# Mutating a minibinder against a transcriptional regulator

A proline, flanked by a glutamate and a serine, begins one of the helices of this target, a transcriptional regulator. Its rigid ring lies between a polar loop and a group of valines and leucines, with a pair of strands nearby. A 92-residue helical minibinder was modelled against this surface.

Target sequence: MQVPLYQAKAEFFRMLGHPARIRVLELLQHGPVPVRDLLADIEIEPSSLSQQLAVLRRAGIVVSTREGSTVKYELAGGDVAELLRSARRILTELLAGRNQLLAELQQTDISPPRGRAAASPSAGSGHRTV

Starting binder: GLEDYIEELKSGEFELPELVALARRFLRAFRRELRAARTPAARRAVRRLGRRAAKSFEGYYDIAHADDEDEDEDLHRELRSLIRRGYRVADQ

In silico complex, binder last:
């Protein structure tokens, strides 16, 4: 059954849009991770982790491998790790812009800093916009 | 209580024989608490928590052990049976 690429992309991003699935992918981006470490880090019930991993496995994004008696999960390929890095850069830029705006709004707040020097303090934070 | 089994499974350190032993203890505790529940509301609460715990055992087994062909097949069968029995107790 053929699906238009833009619809497949939308379904792919919808599938990624779950916090637990994102956290799993973040843990896996540096190599295979044992199941016990996934459970310990994410701190959700095993039934919930199983459901999230099943979604990712069905999508072809993660695979399980066996190394002796240990089962590990890993990314099926490197492109998802690159996608996560790109997402982090985008969010970092967006958050930096918001922090800049918040800092500017705080500078327009009329509450003076406590413990400051006299009415014209140049020490400590003389770069405030007043 | 039964929520302790869910919390212990979240620590994530069970080989299959240990998981079987824990599931056996869970099932005994579940049946005991169900017998001790004196009201329909208390019994319903115990069944809900027991079902949740059974789901946690199933989830752990699915992600850590279900695909391990090298582990003892009798242990796989026993664990699956214990999980099924937990669901059955919750449904009765």
């Amino acid at each position: 059954m053929q699906v238009p690429l833009y619809q497949a992309k939308a379904e792919f991003f919808r599938m990624l849009g779950h916090p637990a699935r994102i956290r799993v992918l973040e843990l896996l981006q540096h190599g295979p991770v044992p199941v016990r470490d996934l459970l310990a880090d994410i701190e959700i019930e095993p039934s919930s982790l199983s459901q999230q991993l099943a979604v990712l496995r069905r999508a072809g994004i993660v695979v399980s491998t066996r190394e002796g008696s240990t089962v590990k999960y890993e990314l099926a390929g490197g492109d998802v790790a690159e996608l996560l890095r790109s997402a982090r850069r985008i969010l970092t830029e967006l958050l930096a812009g918001r922090n800049q705006l918040l800092a500017e709004l705080q500078q327009t707040d009329i509450s003076p800093p406590r413990g400051r020097a006299a009415a014209s303090p140049s020490a400590g934070s003389g770069h405030r916009t007043v | 209580g039964l929520e302790d089994y869910i919390e212990e499974l979240k620590s994530g350190e069970f080989e299959l024989p240990e998981l079987v032993a824990l599931a056996r203890r869970f099932l005994r505790a579940f049946r005991r608490e169900l017998r001790a529940a004196r009201t329909p509301a208390a019994r319903r609460a115990v069944r809900r928590l027991g079902r949740r715990a059974a789901k946690s055992f199933e989830g752990y087994y699915d992600i850590a052990h279900a695909d391990d062909e090298d582990e003892d097949e009798d242990l796989h069968r026993e664990l699956r049976s214990l999980i099924r029995r937990g669901y059955r107790v919750a449904d009765q």

At the start, the binder's first and third helices met the target around that proline, Pro46, and its neighbor Glu45, while binder loops reached the target's Arg36 and Arg66. Each mutant was built from, and compared with, the best design so far, called the working design. All structures and binding outcomes here were computed, and none was measured.

## 1. Lys10Glu

Lys10, in the binder's first helix, lay against the target's Glu45 and Pro46. Reversing its charge decreased predicted affinity, and the starting design was kept. The mutant could not be placed reliably on the target, so its contacts are unknown, but a carboxylate beside Glu45 would plausibly be repelled.

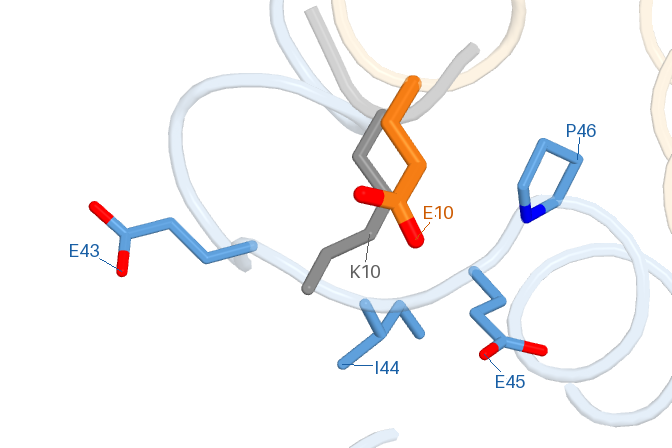
Lys10Glu near Glu43, Ile44, Glu45 and Pro46, with the old side chain gray, the new one orange and the target's residues blue. Each close-up shows one of several predicted models, with close polar atoms joined by dashes; the text goes by what most predictions agree on, which may be fewer bonds.

## 2. Ser56Met

In the binder's third helix, Ser56 only grazed the target's Glu45, Pro46 and Ser47. Methionine was predicted to destabilize the complex and was discarded. Again the binding arrangement was uncertain. A long, nonpolar side chain may suit this largely polar spot poorly.

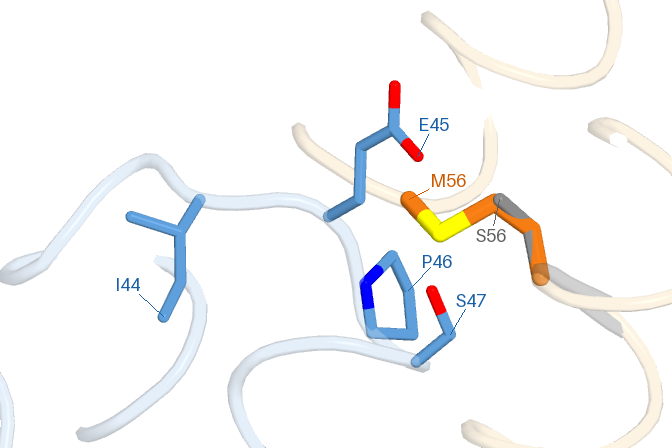
Ser56Met, laid onto the earlier design's pose, beside target Ile44, Glu45, Pro46 and Ser47.

## 3. Ile63Val

Farther along that helix, Ile63 nestled among the target's Val35, Leu39, Leu49, Ser50 and Leu53. With valine, predicted affinity decreased, leaving the working design unchanged. No trustworthy pose emerged, although a side chain one carbon shorter would be expected to fill this hydrophobic pocket less completely.

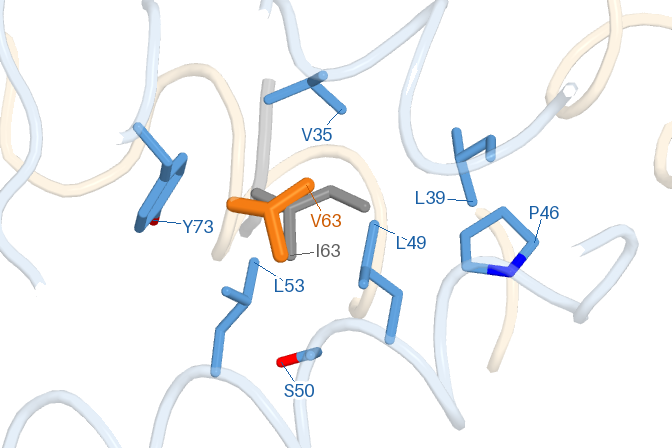
Ile63Val among target Val35, Leu39, Pro46, Leu49, Ser50, Leu53 and Tyr73.

## 4. Ala64Thr

The next binder residue, Ala64, made only faint contact with the target's Val35 and Val71. Threonine brought a large increase in predicted affinity, and this mutant became the working design.

Thr64 packed against both valines, and its backbone hydrogen-bonded to the target's Arg66. Elsewhere, binder Glu13 settled against target Ser69 and Thr70, hydrogen-bonding to the latter, while binder Tyr60 and Asp68 lost packing on Leu39 and Arg66, respectively. The branched side chain probably filled space that alanine had left open, seating the binder more closely against the target's strands.

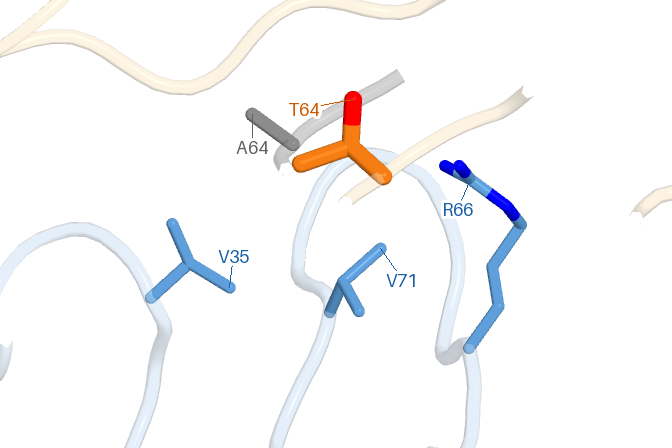
Ala64Thr with target Val35, Arg66 and Val71.

## 5. His65Val

Binder His65, in the third helix, rested on the target's Arg66 and hydrogen-bonded to it. The mutation was predicted to destabilize the complex and was set aside.

Val65 scarcely reached Arg66. Binder Asp68 regained its packing there, but binder Glu13 and Glu15 lost theirs on target Ser69 and Gly68, respectively. Valine's side chain cannot form hydrogen bonds, which likely contributed to the loss.

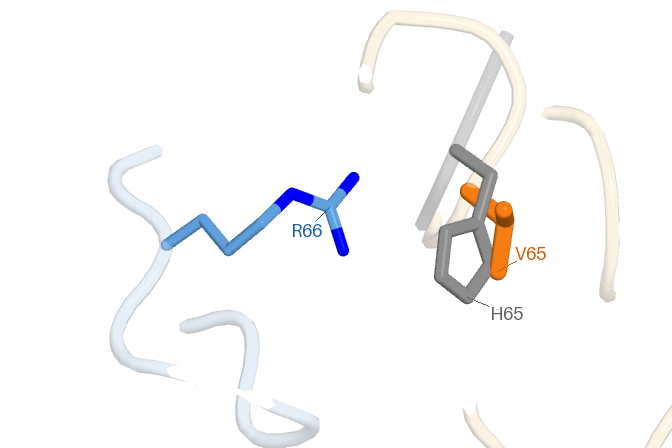
His65Val beside target Arg66.

## 6. Ile63Met/His65Val

Here both binder positions changed together. Ile63 had packed against the target's Val35, Leu49, Ser50 and Leu53, with a backbone hydrogen bond to Tyr73, while His65 held Arg66. Predicted affinity increased, and both mutations were carried forward.

Met63 kept isoleucine's contacts and also reached the target's Leu39 and Pro46, and the backbone of binder Gly59 gained a hydrogen bond to target Ser50. Val65 again only brushed Arg66. Since His65Val alone had been unfavorable, the gain probably came from methionine, whose longer, flexible chain can follow the pocket's contours. Ile63Met was never tested alone, however.

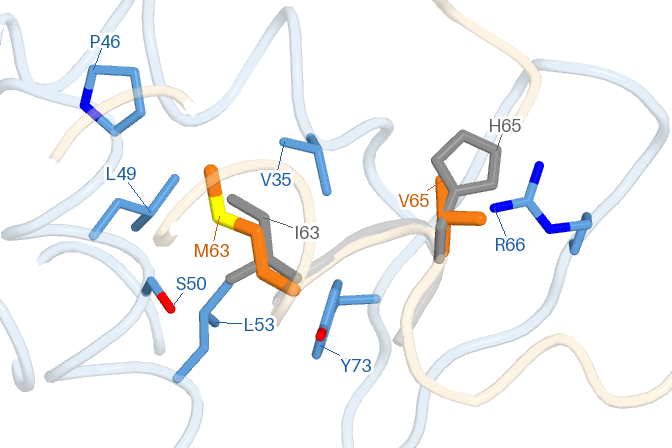
Ile63Met/His65Val with target Val35, Pro46, Leu49, Ser50, Leu53, Arg66 and Tyr73.

## 7. Gly12Val

Gly12, in the loop after the binder's first helix, lightly touched the target's Arg36. Valine decreased predicted affinity and was not retained.

Val12 had no lasting contact with the target, and nearby Glu13 and Glu15 lost their packing on target Ser69 and Gly68. Glycine permits backbone angles that valine resists, so the mutation may have reshaped the loop.

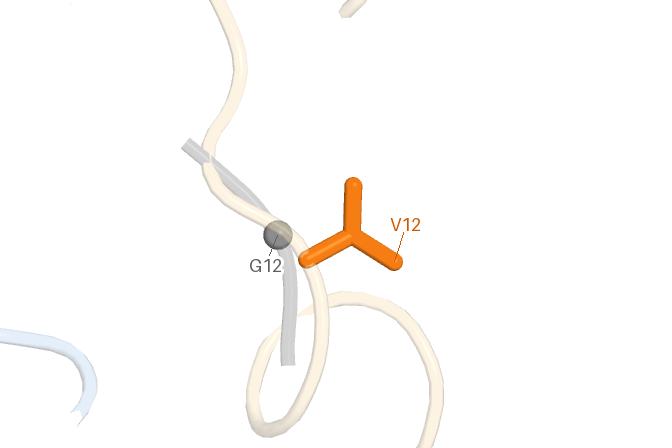
Gly12Val, with no target residue close enough to be drawn.

## 8. Ser56Asn

In the working design, binder Ser56 now packed on the target's Pro46. Asparagine was predicted to stabilize the complex and joined the working design.

Asn56 lay against the target's Glu45, Pro46 and Ser47, hydrogen-bonding to Glu45 and to Ser47, including the latter's backbone. Binder Lys55 also came to rest on Ser47. The first turn of a helix exposes unpaired backbone NH groups, and an amide can both accept and donate hydrogen bonds. Asparagine thus seems to have offered reach that serine lacked and polarity that methionine lacked.

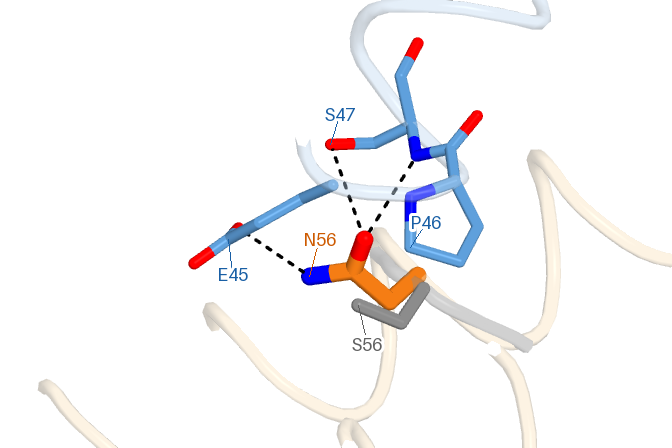
Ser56Asn against target Glu45, Pro46 and Ser47.

## 9. Asp74Ala

Asp74, in the binder's fourth helix, had no persistent contact with the target. Predicted affinity was essentially unchanged with alanine, so the aspartate stayed. Ala74 was likewise out of contact, as expected of a position outside the interface.

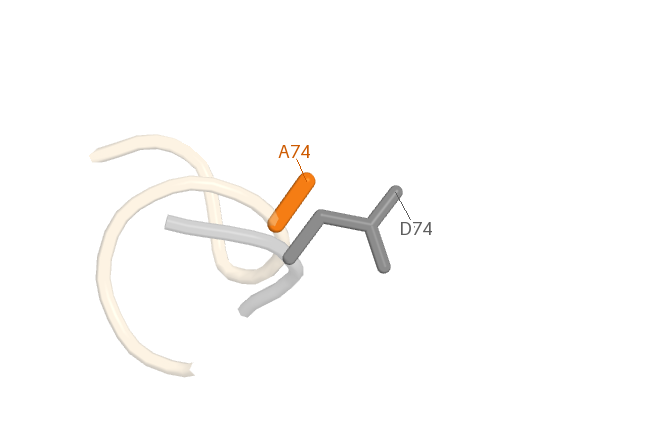
Asp74Ala, with no target residue near enough to appear.

## 10. Glu13Ile

From its binder loop, Glu13 formed a salt bridge with the target's Arg36 and a hydrogen bond with Thr70, packing against both and against Ser69. Isoleucine was predicted to destabilize the complex and was rejected.

Ile13 made no steady contact, and binder Thr64 slipped off target Val71. New contacts from binder Lys10 to Glu45 and from binder Glu15 to Ser69 evidently did not compensate. The likely cost was the carboxylate, which had served both a charged and a polar partner.

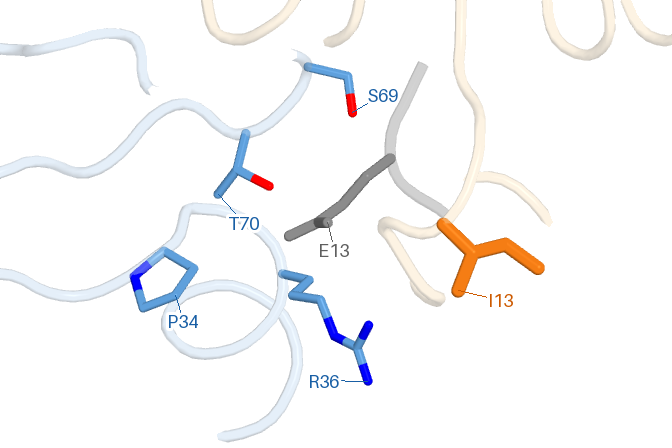
Glu13Ile near target Pro34, Arg36, Ser69 and Thr70.

## 11. Glu13Trp

A large aromatic residue next replaced the same glutamate, the partner of target Arg36, Ser69 and Thr70. Predicted affinity decreased, and Glu13 remained.

Trp13 leaned on Arg36, but the salt bridge and the hydrogen bond to Thr70 were gone. Despite some gains elsewhere, binder Met63 lost its backbone bond to target Tyr73, and binder Thr64 its packing on Val35. Stacking against the arginine was apparently a poor substitute for pairing with its charge.

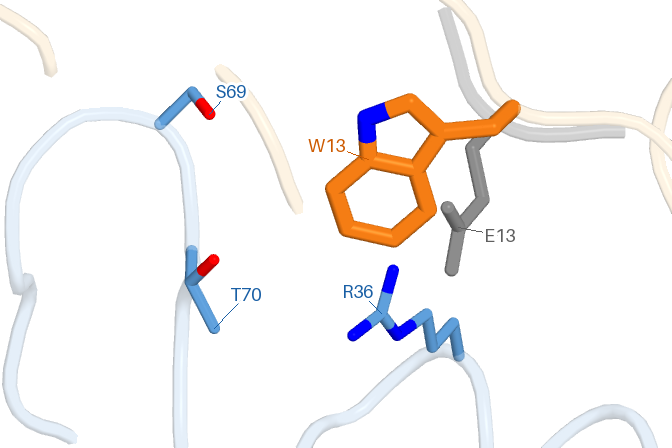
Glu13Trp, with the old binder laid onto the new pose, beside target Arg36, Ser69 and Thr70.

## 12. Glu13Asp/Leu49Glu

This mutant shortened the acid that held target Arg36 and Thr70. It also changed the binder's own Leu49, a third-helix residue with no steady target contact. Together the mutations left predicted affinity about level, and neither was adopted.

Asp13 preserved the salt bridge, the hydrogen bond to Thr70 and the packing on Ser69 and Thr70, while Glu49 stayed clear of the target. This suggests that charge mattered more than length at position 13, although the two mutations were not tested separately.

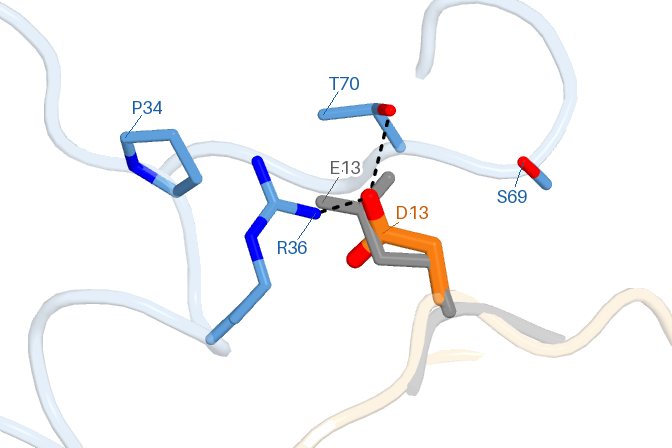
Glu13Asp with target Pro34, Arg36, Ser69 and Thr70.

## 13. Lys10Tyr

By this stage, binder Lys10 packed on the target's Pro46. Tyrosine was predicted to destabilize the complex severely, so lysine was kept.

Tyr10 touched more of the target, adding Leu39 and Ile44 to Pro46, while binder Ile6 lost contact with Glu45. These contacts do not explain so large a drop. Both tyrosine and the earlier glutamate removed a positive charge near the target's acidic loop, which may be the common cause.

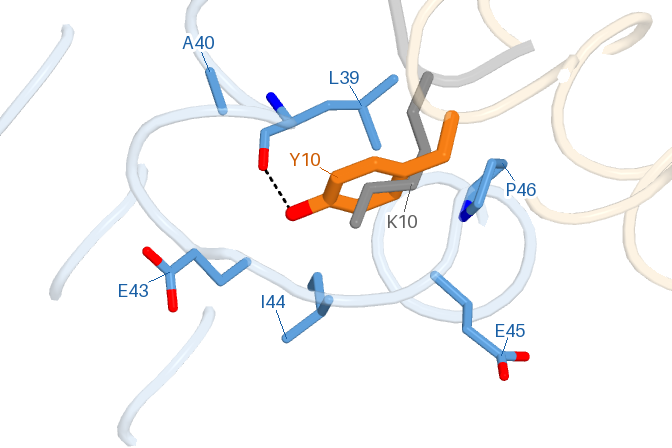
Lys10Tyr near target Leu39, Ala40, Glu43, Ile44, Glu45 and Pro46.

## 14. Val65Leu

Binder Val65 was only just within reach of the target's Arg66. Leucine made no appreciable difference to predicted affinity, and valine stayed.

Leu65 had no stable target contact, though binder Glu15 gained a hydrogen bond to the backbone of target Ser69. Neither aliphatic residue engaged Arg66 as histidine had, which may explain their similar outcomes.

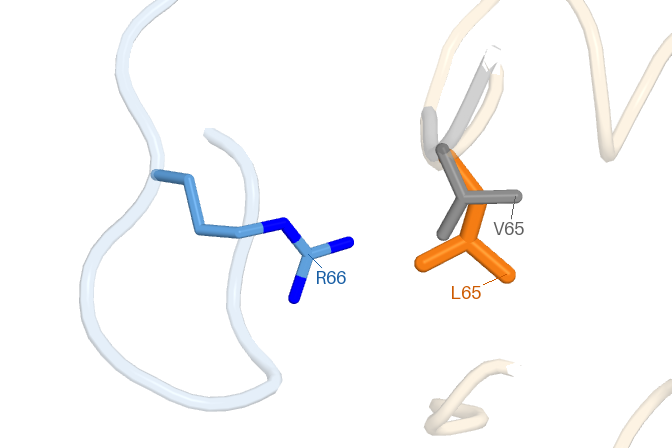
Val65Leu beside target Arg66.

## 15. Leu9Gln

Leu9, in the binder's first helix, skimmed the target's Leu39 and Pro46. A decrease in predicted affinity followed the mutation, which was dropped.

Gln9 touched the same residues just as lightly. Binder Arg52 and Tyr60 gained packing on target Glu45 and Leu39, while binder Ile6 and Lys55 lost theirs on Glu45 and Ser47. The contacts give no clear cause, but a polar residue may have disturbed the packing of the binder's own helices.

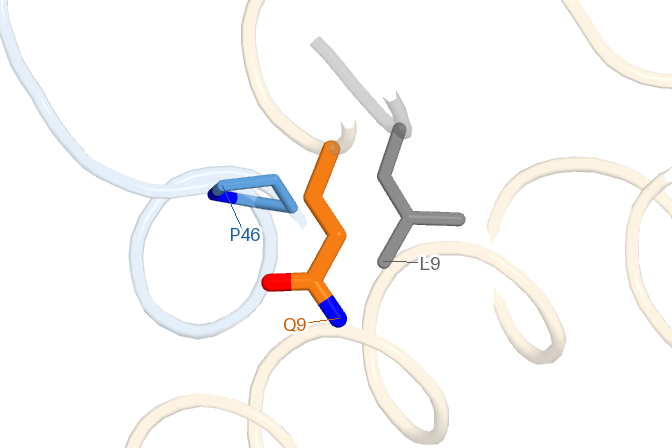
Leu9Gln near target Pro46.

## 16. Glu15Ser

The binder loop residue Glu15 lay against the target's Gly68 and Ser69. Serine was predicted neither to stabilize nor to destabilize the complex noticeably, and the working design stood. Ser15 kept only a glancing contact with Ser69, suggesting that the glutamate's packing had contributed little.

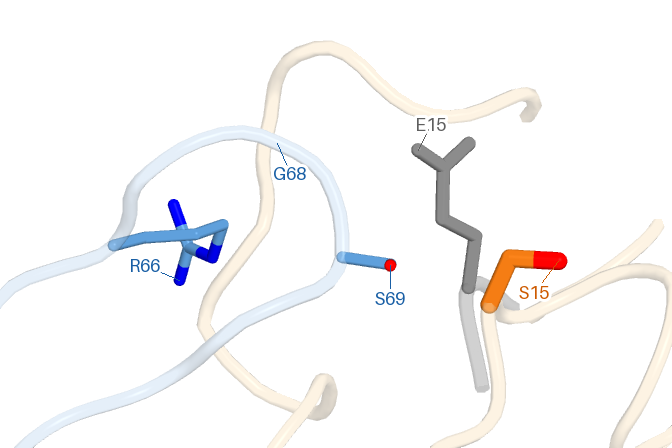
Glu15Ser near target Arg66, Gly68 and Ser69.

## The resulting design

The best design was the mutant from trial 8, which carried Ser56Asn/Ile63Met/Ala64Thr/His65Val. Its predicted affinity was far higher than that of the starting design, and its interface was modelled with confidence.

Final binder: GLEDYIEELKSGEFELPELVALARRFLRAFRRELRAARTPAARRAVRRLGRRAAKNFEGYYDMTVADDEDEDEDLHRELRSLIRRGYRVADQ

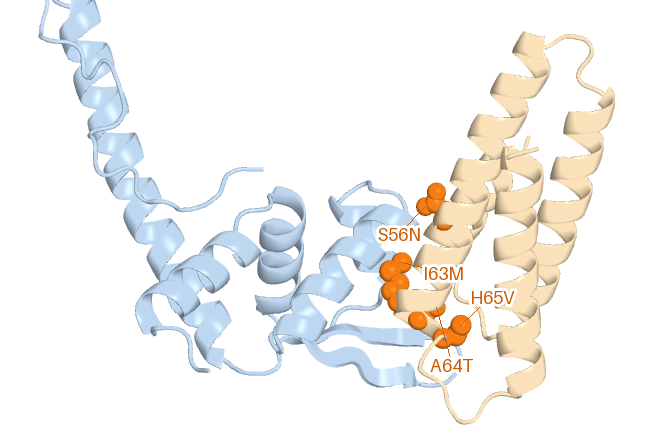
The whole final complex, with the target pale blue, the binder pale orange and the side chains that differ from the start as orange spheres.

## What the predictions favor

The predictions favor a third helix that combines hydrophobic filling with well-placed hydrogen bonds. Binder position 63 suits a long, flexible, nonpolar residue such as methionine, which reached into the target pocket lined by Val35, Leu39, Leu49 and Leu53. At position 64, threonine against Val35 and Val71 gave the largest predicted gain. Position 56 suits a compact amide that can bond to Glu45 and Ser47, on either side of Pro46.

Around this center, the predictions favor complementary charges: an acid at binder position 13 for the target's Arg36 and Thr70, and lysine at position 10 near its acidic loop. Binder Arg52 and Asp68 also formed salt bridges, with Glu45 and Arg66, but were never varied. Gly12 and Leu9 are worth keeping despite their light contacts, whereas positions 15 and 74 tolerated the smaller residues tried.

The changes to avoid are valine at 63 or 12, methionine at 56, glutamine at 9, hydrophobic residues at 13, and glutamate or especially tyrosine at 10. Val65 was retained only alongside Met63, and on its own was predicted to be less favorable than a histidine bonded to the target's Arg66.